The KH-like domain of the GTPase Der from Nitratidesulfovibrio vulgaris posed a problem of mixed chemistry. Its strands presented aromatic and aliphatic side chains beside polar and positively charged loops, so a binder had to cover greasy surface without leaving buried polar groups unpaired.

Target sequence: VRIPTGQLNRAMEEVITRHQPPVVRRVRPKFYYMTQAESQPPTFVLFVNDADRIQAPYAKYIEKSLRRLFGIEHAPMRVHFRSSH

Starting minibinder, 79 residues: SDDDEPVKEQYIEELKDGTAAQVMVRNGNIEVGIFDLKKLKAKIYIVKSKKDVRKIRRILRKKKFYKGLKAFEKLLKEQ

Folding the sequences together gives this model.
């Protein structure tokens, strides 16, 4: 499946707004943009201020939320985080 | 803090060469993101001064983000 960019970014904003990431080393992760890098399996990349601040429980929350919003319940799906400058 | 505030307005332009521009307002500030979607790299600019405005215009024009530039100019007028 390939998801339009507008839909991707609305989904990202909804997910982050519903449950904010925790503060790590005095900085709260900030999410800027989401893109779909691959379609088989669906692979999503989220650009953040510091990918190293994305803790595993929060990454799992993101994945679970995206699966629900995109209807990707039983298929492989990949989510990656990339730092921005 | 205000850095948790939701994005208020957002405009996205993607080009065939695998680049994208995102022009938005967050916490009352105009922010512009320039993304290389092939290399998965990004640079974020926040407008704090006229110097930042000039820099962002140059970048958007050079990279041919004309819709992004139009959106940027619109947001500048609204401030």
């Amino acid at each position: 499946v390939r998801i339009p960019t507008g839909q991707l970014n609305r989904a990202m904003e909804e997910v982050i707004t519903r449950h904010q990431p925790p503060v790590v080393r005095r900085v709260r992760p900030k999410f800027y943009y989401m893109t779909q890098a691959e379609s088989q399996p669906p692979t999503f990349v989220l650009f953040v201020n510091d990918a190293d601040r994305i803790q595993a429980p929060y990454a799992k929350y993101i994945e679970k939320s995206l699966r629900r919003l995109f209807g990707i319940e039983h298929a492989p799906m990949r989510v990656h985080f990339r730092s921005s400058h | 803090s205000d850095d948790d505030e939701p994005v208020k307005e957002q405009y996205i332009e993607e080009l065939k060469d695998g680049t994208a521009a995102q022009v938005m307002v967050r916490n009352g500030n105009i922010e512009v993101g320039i993304f290389d979607l092939k290399k998965l790299k990004a640079k974020i600019y926040i407008v704090k001064s006229k110097k930042d405005v000039r820099k962002i215009r140059r970048i958007l024009r050079k990279k041919k983000f004309y819709k992004g530039l139009k959106a940027f100019e619109k947001l500048l007028k609204e401030q």

Nothing was measured in a lab: every structure and outcome was a computed prediction. Each mutant was made from the best design so far, called the incumbent.

## Mutant 1: Gly18Lys

With Gly18Lys, the binder was predicted to bind more readily, and the change was kept. Neither residue, on the binder's second strand, made steady contact with the target, so contacts did not explain the gain. Replacing a flexible glycine may have steadied the strand.

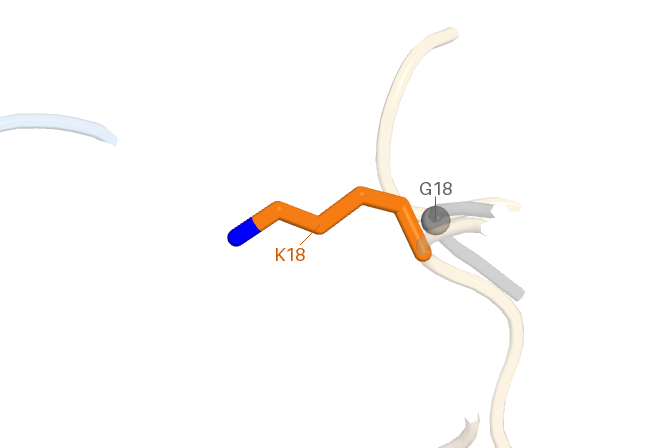
Gly18Lys, with the old side chain gray and the new orange; target residues, blue in these close-ups, are too distant to appear here. These views use one predicted model apiece and draw its polar contacts as dashes; the discussion ignores those that don't recur across predictions.

## Mutant 2: Phe35Tyr

The call for Phe35Tyr was that predicted binding went up, making this the incumbent. On the third strand, both rings lay against target Tyr33 and Phe47. Tyrosine preserved that aromatic packing and added a hydroxyl, which may suit a partly exposed position, although no new hydrogen bond appeared.

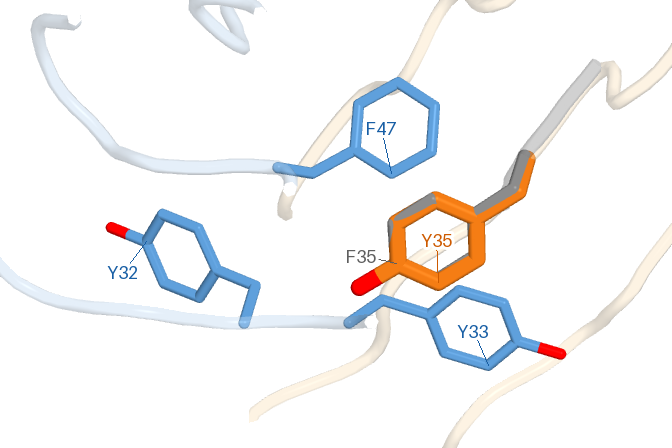
Phe35Tyr with target Tyr32, Tyr33 and Phe47.

## Mutant 3: Ile46Thr, Leu75Tyr

The Ile46Thr, Leu75Tyr variant was modelled as a stronger binder than the incumbent, and both changes were carried forward. Binder position 46, on the fourth strand, and position 75, on the second helix, had no lasting target contact before or after. Any benefit was presumably indirect.

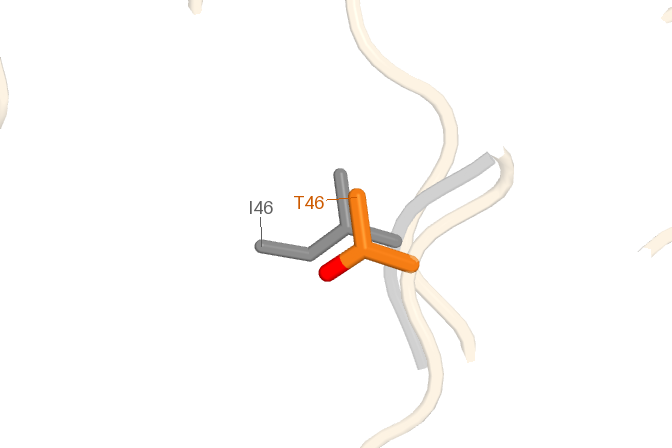
Ile46Thr, with no target residue near enough to draw.

## Mutant 4: Leu40Gly

Carrying Leu40Gly, the binder was expected to bind far less readily, and the incumbent stayed. The fourth-strand leucine had covered target Val45 and Phe47, whereas glycine only grazed target Phe47 and Arg82. Removing the side chain probably uncovered this hydrophobic patch and may also have loosened the strand.

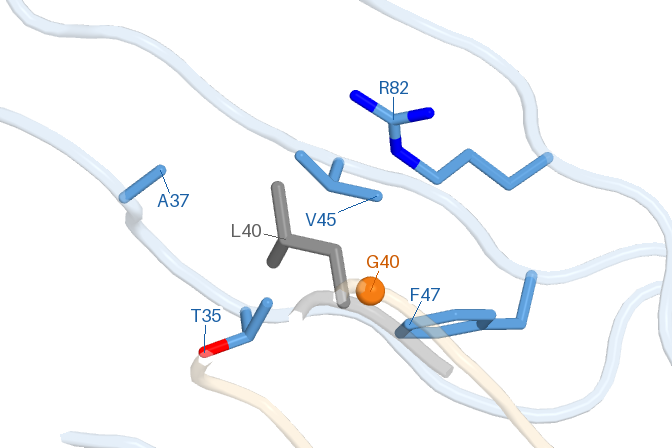
Leu40Gly with target Val45, Phe47 and Arg82.

## Mutant 5: Asp2Ser, Val25Arg, Ala42Pro

For Asp2Ser, Val25Arg and Ala42Pro together, predicted binding fell sharply, and none was kept. Binder positions 2 and 25 had no steady target contact in either form. On the fourth strand, proline retained alanine's packing against target Phe47 and Ser84, but the backbone hydrogen bonds from binder residues 42 and 44 to target His85 both vanished. Proline lacks an amide hydrogen and disrupts strand pairing, making it the likeliest cause, though it was not tested alone.

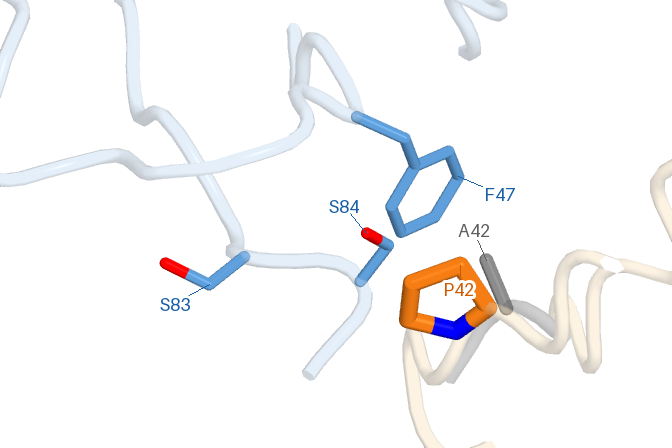
Ala42Pro with target Phe47, Ser83 and Ser84.

## Mutant 6: Glu5Asn

The Glu5Asn variant was about level with the incumbent in predicted binding and was not adopted. In this binder loop, glutamate had held no steady contact. Asparagine rested against target Ile16 and hydrogen-bonded to target Gln20 and the backbone of Pro29 and Phe31, while packing around target Tyr32 and Tyr33 shifted. Extra contacts thus did not guarantee a better prediction.

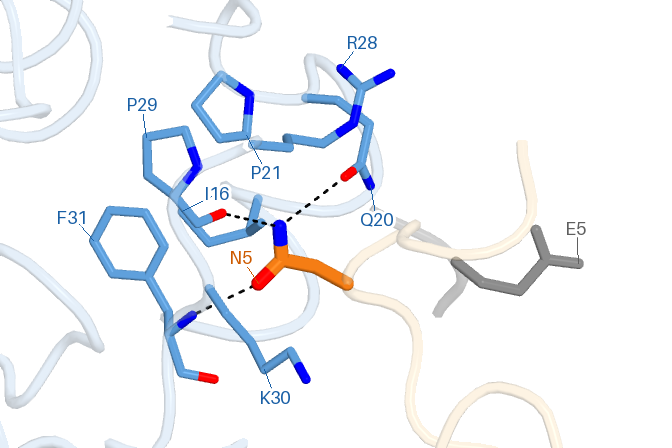
Glu5Asn with target Ile16, Gln20, Pro29 and Phe31, the old binder laid onto the new pose.

## Mutant 7: Tyr35Ile, Leu37Lys, Ala42Ser

With Tyr35Ile, Leu37Lys and Ala42Ser, the binder was predicted to bind much less readily and was discarded. Isoleucine still met target Tyr33 and Phe47. Serine kept the backbone bond to target His85 and hydrogen-bonded to target Ser84. Lysine, however, only skimmed target Thr35, where the loop leucine had nestled. Losing that packing or the aromatic ring could have mattered, but the effects were not separable.

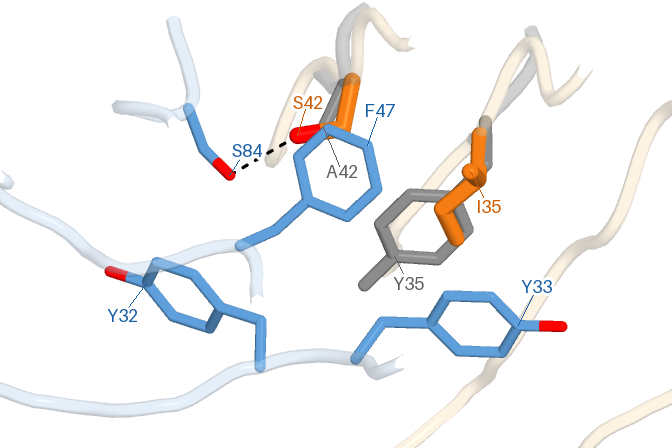
Ala42Ser and Tyr35Ile with target Tyr32, Tyr33, Phe47 and Ser84.

## Mutant 8: Leu37Tyr, Leu40Lys

The call for Leu37Tyr with Leu40Lys was a steep drop in computed binding, so the incumbent stood. The leucines had covered target Thr35, Val45 and Phe47. The mutant could not be placed reliably, leaving its contacts unknown, though putting a charge over hydrophobic surface was a plausible cost.

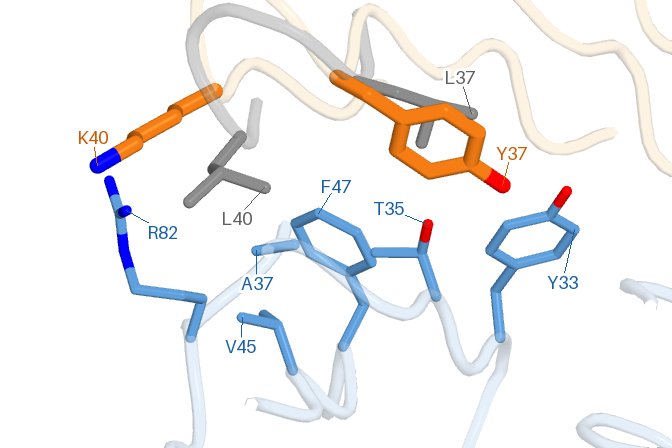
Leu37Tyr and Leu40Lys laid onto the earlier pose, with target Thr35, Val45 and Phe47.

## Mutant 9: Glu14Arg, Lys41Ile

The Glu14Arg, Lys41Ile variant was modelled as a far weaker binder and was dropped. First-strand Glu14 had hydrogen-bonded to target Thr5, while fourth-strand Lys41 merely brushed target Phe47. No trustworthy arrangement emerged for the mutant. Exchanging a hydrogen-bond acceptor for a long, positive donor may have been responsible.

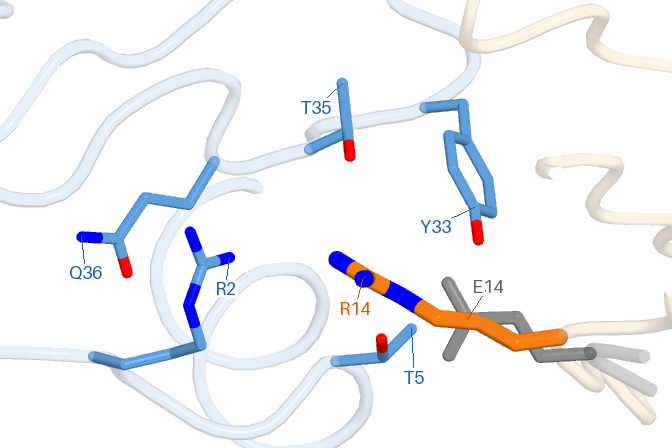
Glu14Arg laid onto the earlier pose, with target Arg2, Thr5 and Tyr33.

## Mutant 10: Lys43Leu

Given Lys43Leu, the binder was predicted to bind much as before, and lysine stayed. On the fourth strand, leucine settled against target His85, which lysine had hardly reached. This extra packing apparently added little.

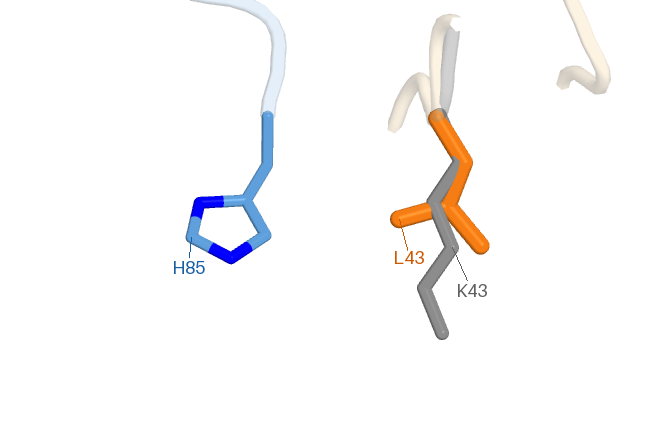
Lys43Leu with target His85.

## Mutant 11: Asp4Glu, Arg26Asp, Leu40Gln

For Asp4Glu, Arg26Asp and Leu40Gln, predicted binding went down, and all were left behind. Binder loop residue 4 lost touch with target Gln20. On the second strand, Asp26 replaced a like-charge encounter with a salt bridge to target Lys30, but gave up a hydrogen bond to the target's Phe31 backbone. Binder Gln40 still met target Val45 and bonded to Arg82, yet lost Phe47. The new polar pairings seemingly did not repay these losses.

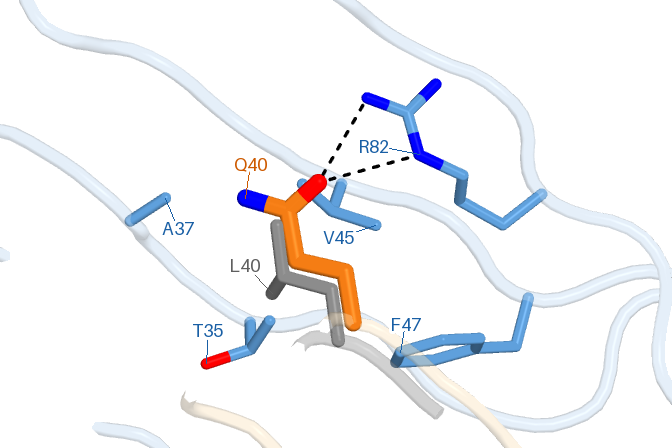
Leu40Gln with target Val45, Phe47 and Arg82.

## Mutant 12: Thr46Ile

The Thr46Ile variant roughly matched the incumbent in computed binding, so threonine remained. Neither fourth-strand residue engaged the target steadily. Undoing half of a paired change helps to assign credit, and this reversion suggested that Leu75Tyr had supplied the gain in mutant 3.

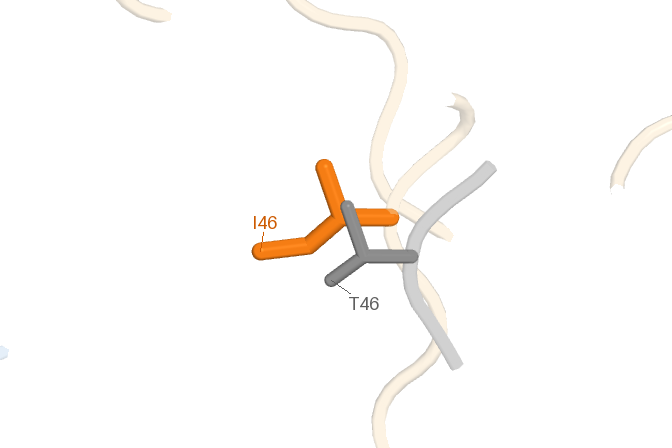
Thr46Ile, with no target residue near enough to draw.

## Mutant 13: Glu5Asn, Pro6Leu, Lys16Pro

With Glu5Asn, Pro6Leu and Lys16Pro, all in loops, the binder was expected to bind more readily and became the incumbent. Binder Asn5 again engaged target Ile16, Gln20, Pro29 and Phe31. Leucine lost proline's faint contact with target Thr17, and binder position 16 had no steady partner either way. Since Glu5Asn alone had been neutral, one or both companions probably contributed, perhaps by altering loop shape.

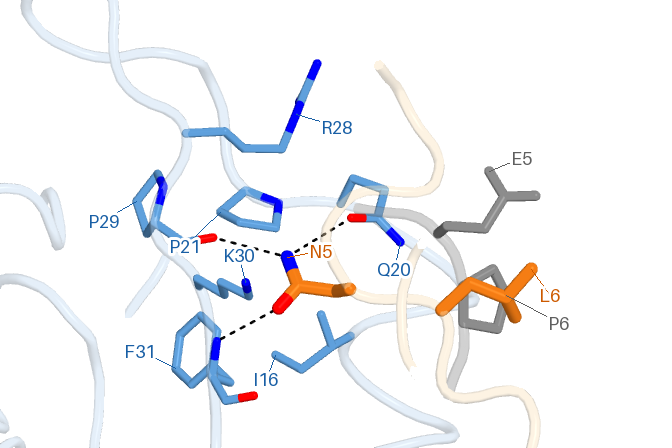
Glu5Asn and Pro6Leu with target Ile16, Gln20, Pro29 and Phe31, the old binder laid onto the new pose.

## Mutant 14: Tyr35Phe

The call for Tyr35Phe was lower predicted binding, so tyrosine was retained. Both third-strand rings again sat against target Tyr33 and Phe47. Agreement with mutant 2 strengthened the case for the hydroxyl, although the contacts still offered no reason.

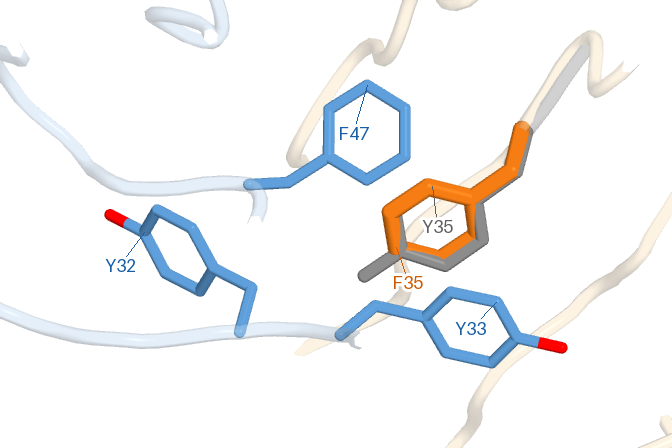
Tyr35Phe with target Tyr32, Tyr33 and Phe47.

## Mutant 15: Asn5Glu, Leu37Lys

The Asn5Glu, Leu37Lys variant was predicted to be a much weaker binder and was set aside. Glutamate, whose charged side chain cannot donate hydrogen bonds, lost asparagine's network and only grazed target Gln20 and Arg28. Lysine again sat loosely by target Thr35. Elsewhere, binder Glu14 lost its bond to target Tyr33, and binder Leu40 left target Phe47. Leu37Lys had now featured in two large declines, but never alone.

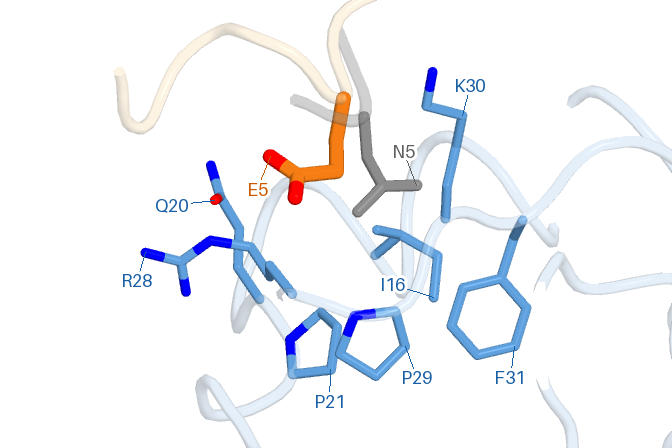
Asn5Glu with target Gln20, Arg28, Pro29 and Phe31.

## Mutant 16: Gln22Leu

With Gln22Leu, the binder was modelled as binding far less readily, and glutamine stayed. Both second-strand residues leaned on target Tyr33, but only glutamine hydrogen-bonded to the backbone of target Tyr32. Binder Val7 also parted from target Glu13, and binder Leu40 lost its backbone bond to target Arg82. The glutamine's amide probably helped to align the wider interface.

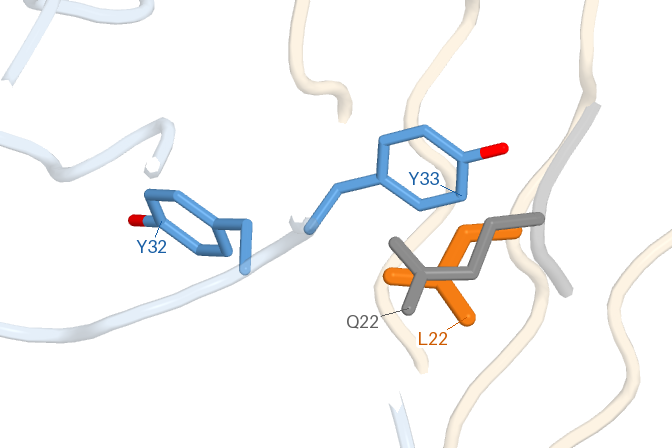
Gln22Leu with target Tyr32 and Tyr33.

## The resulting design

The best design carried Glu5Asn, Pro6Leu, Lys16Pro, Gly18Lys, Phe35Tyr, Ile46Thr and Leu75Tyr. Its predicted binding was far better than the starting design's, and its interface was confidently modelled.

Final sequence: SDDDNLVKEQYIEELPDKTAAQVMVRNGNIEVGIYDLKKLKAKIYTVKSKKDVRKIRRILRKKKFYKGLKAFEKYLKEQ

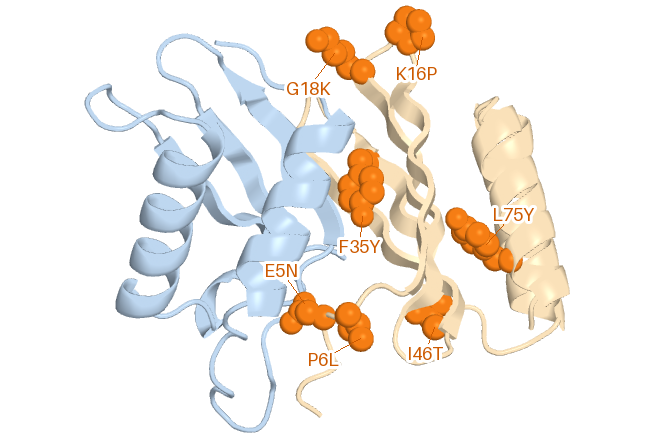
The final complex, with the target pale blue, the binder pale orange and side chains that differ from the start as orange spheres.

Over the target's hydrophobic strand surface, the predictions favored binder Tyr35 against target Tyr33 and Phe47, and binder Leu40 against target Val45 and Phe47. Less directly, they favored binder Leu37 on target Thr35.

Around that packing, they favored well-placed hydrogen bonds, most clearly from binder Gln22 to the target's Tyr32 backbone. Combined changes also supported binder Asn5 in its altered loop, an acceptor such as Glu14 facing target Thr5, and an intact strand backbone at binder positions 42 and 44 to pair with target His85.

The predictions argued against glycine at binder position 40 and leucine at 22. More tentatively, they disfavored polar or charged side chains at 37 and 40, arginine at 14 and proline at 42.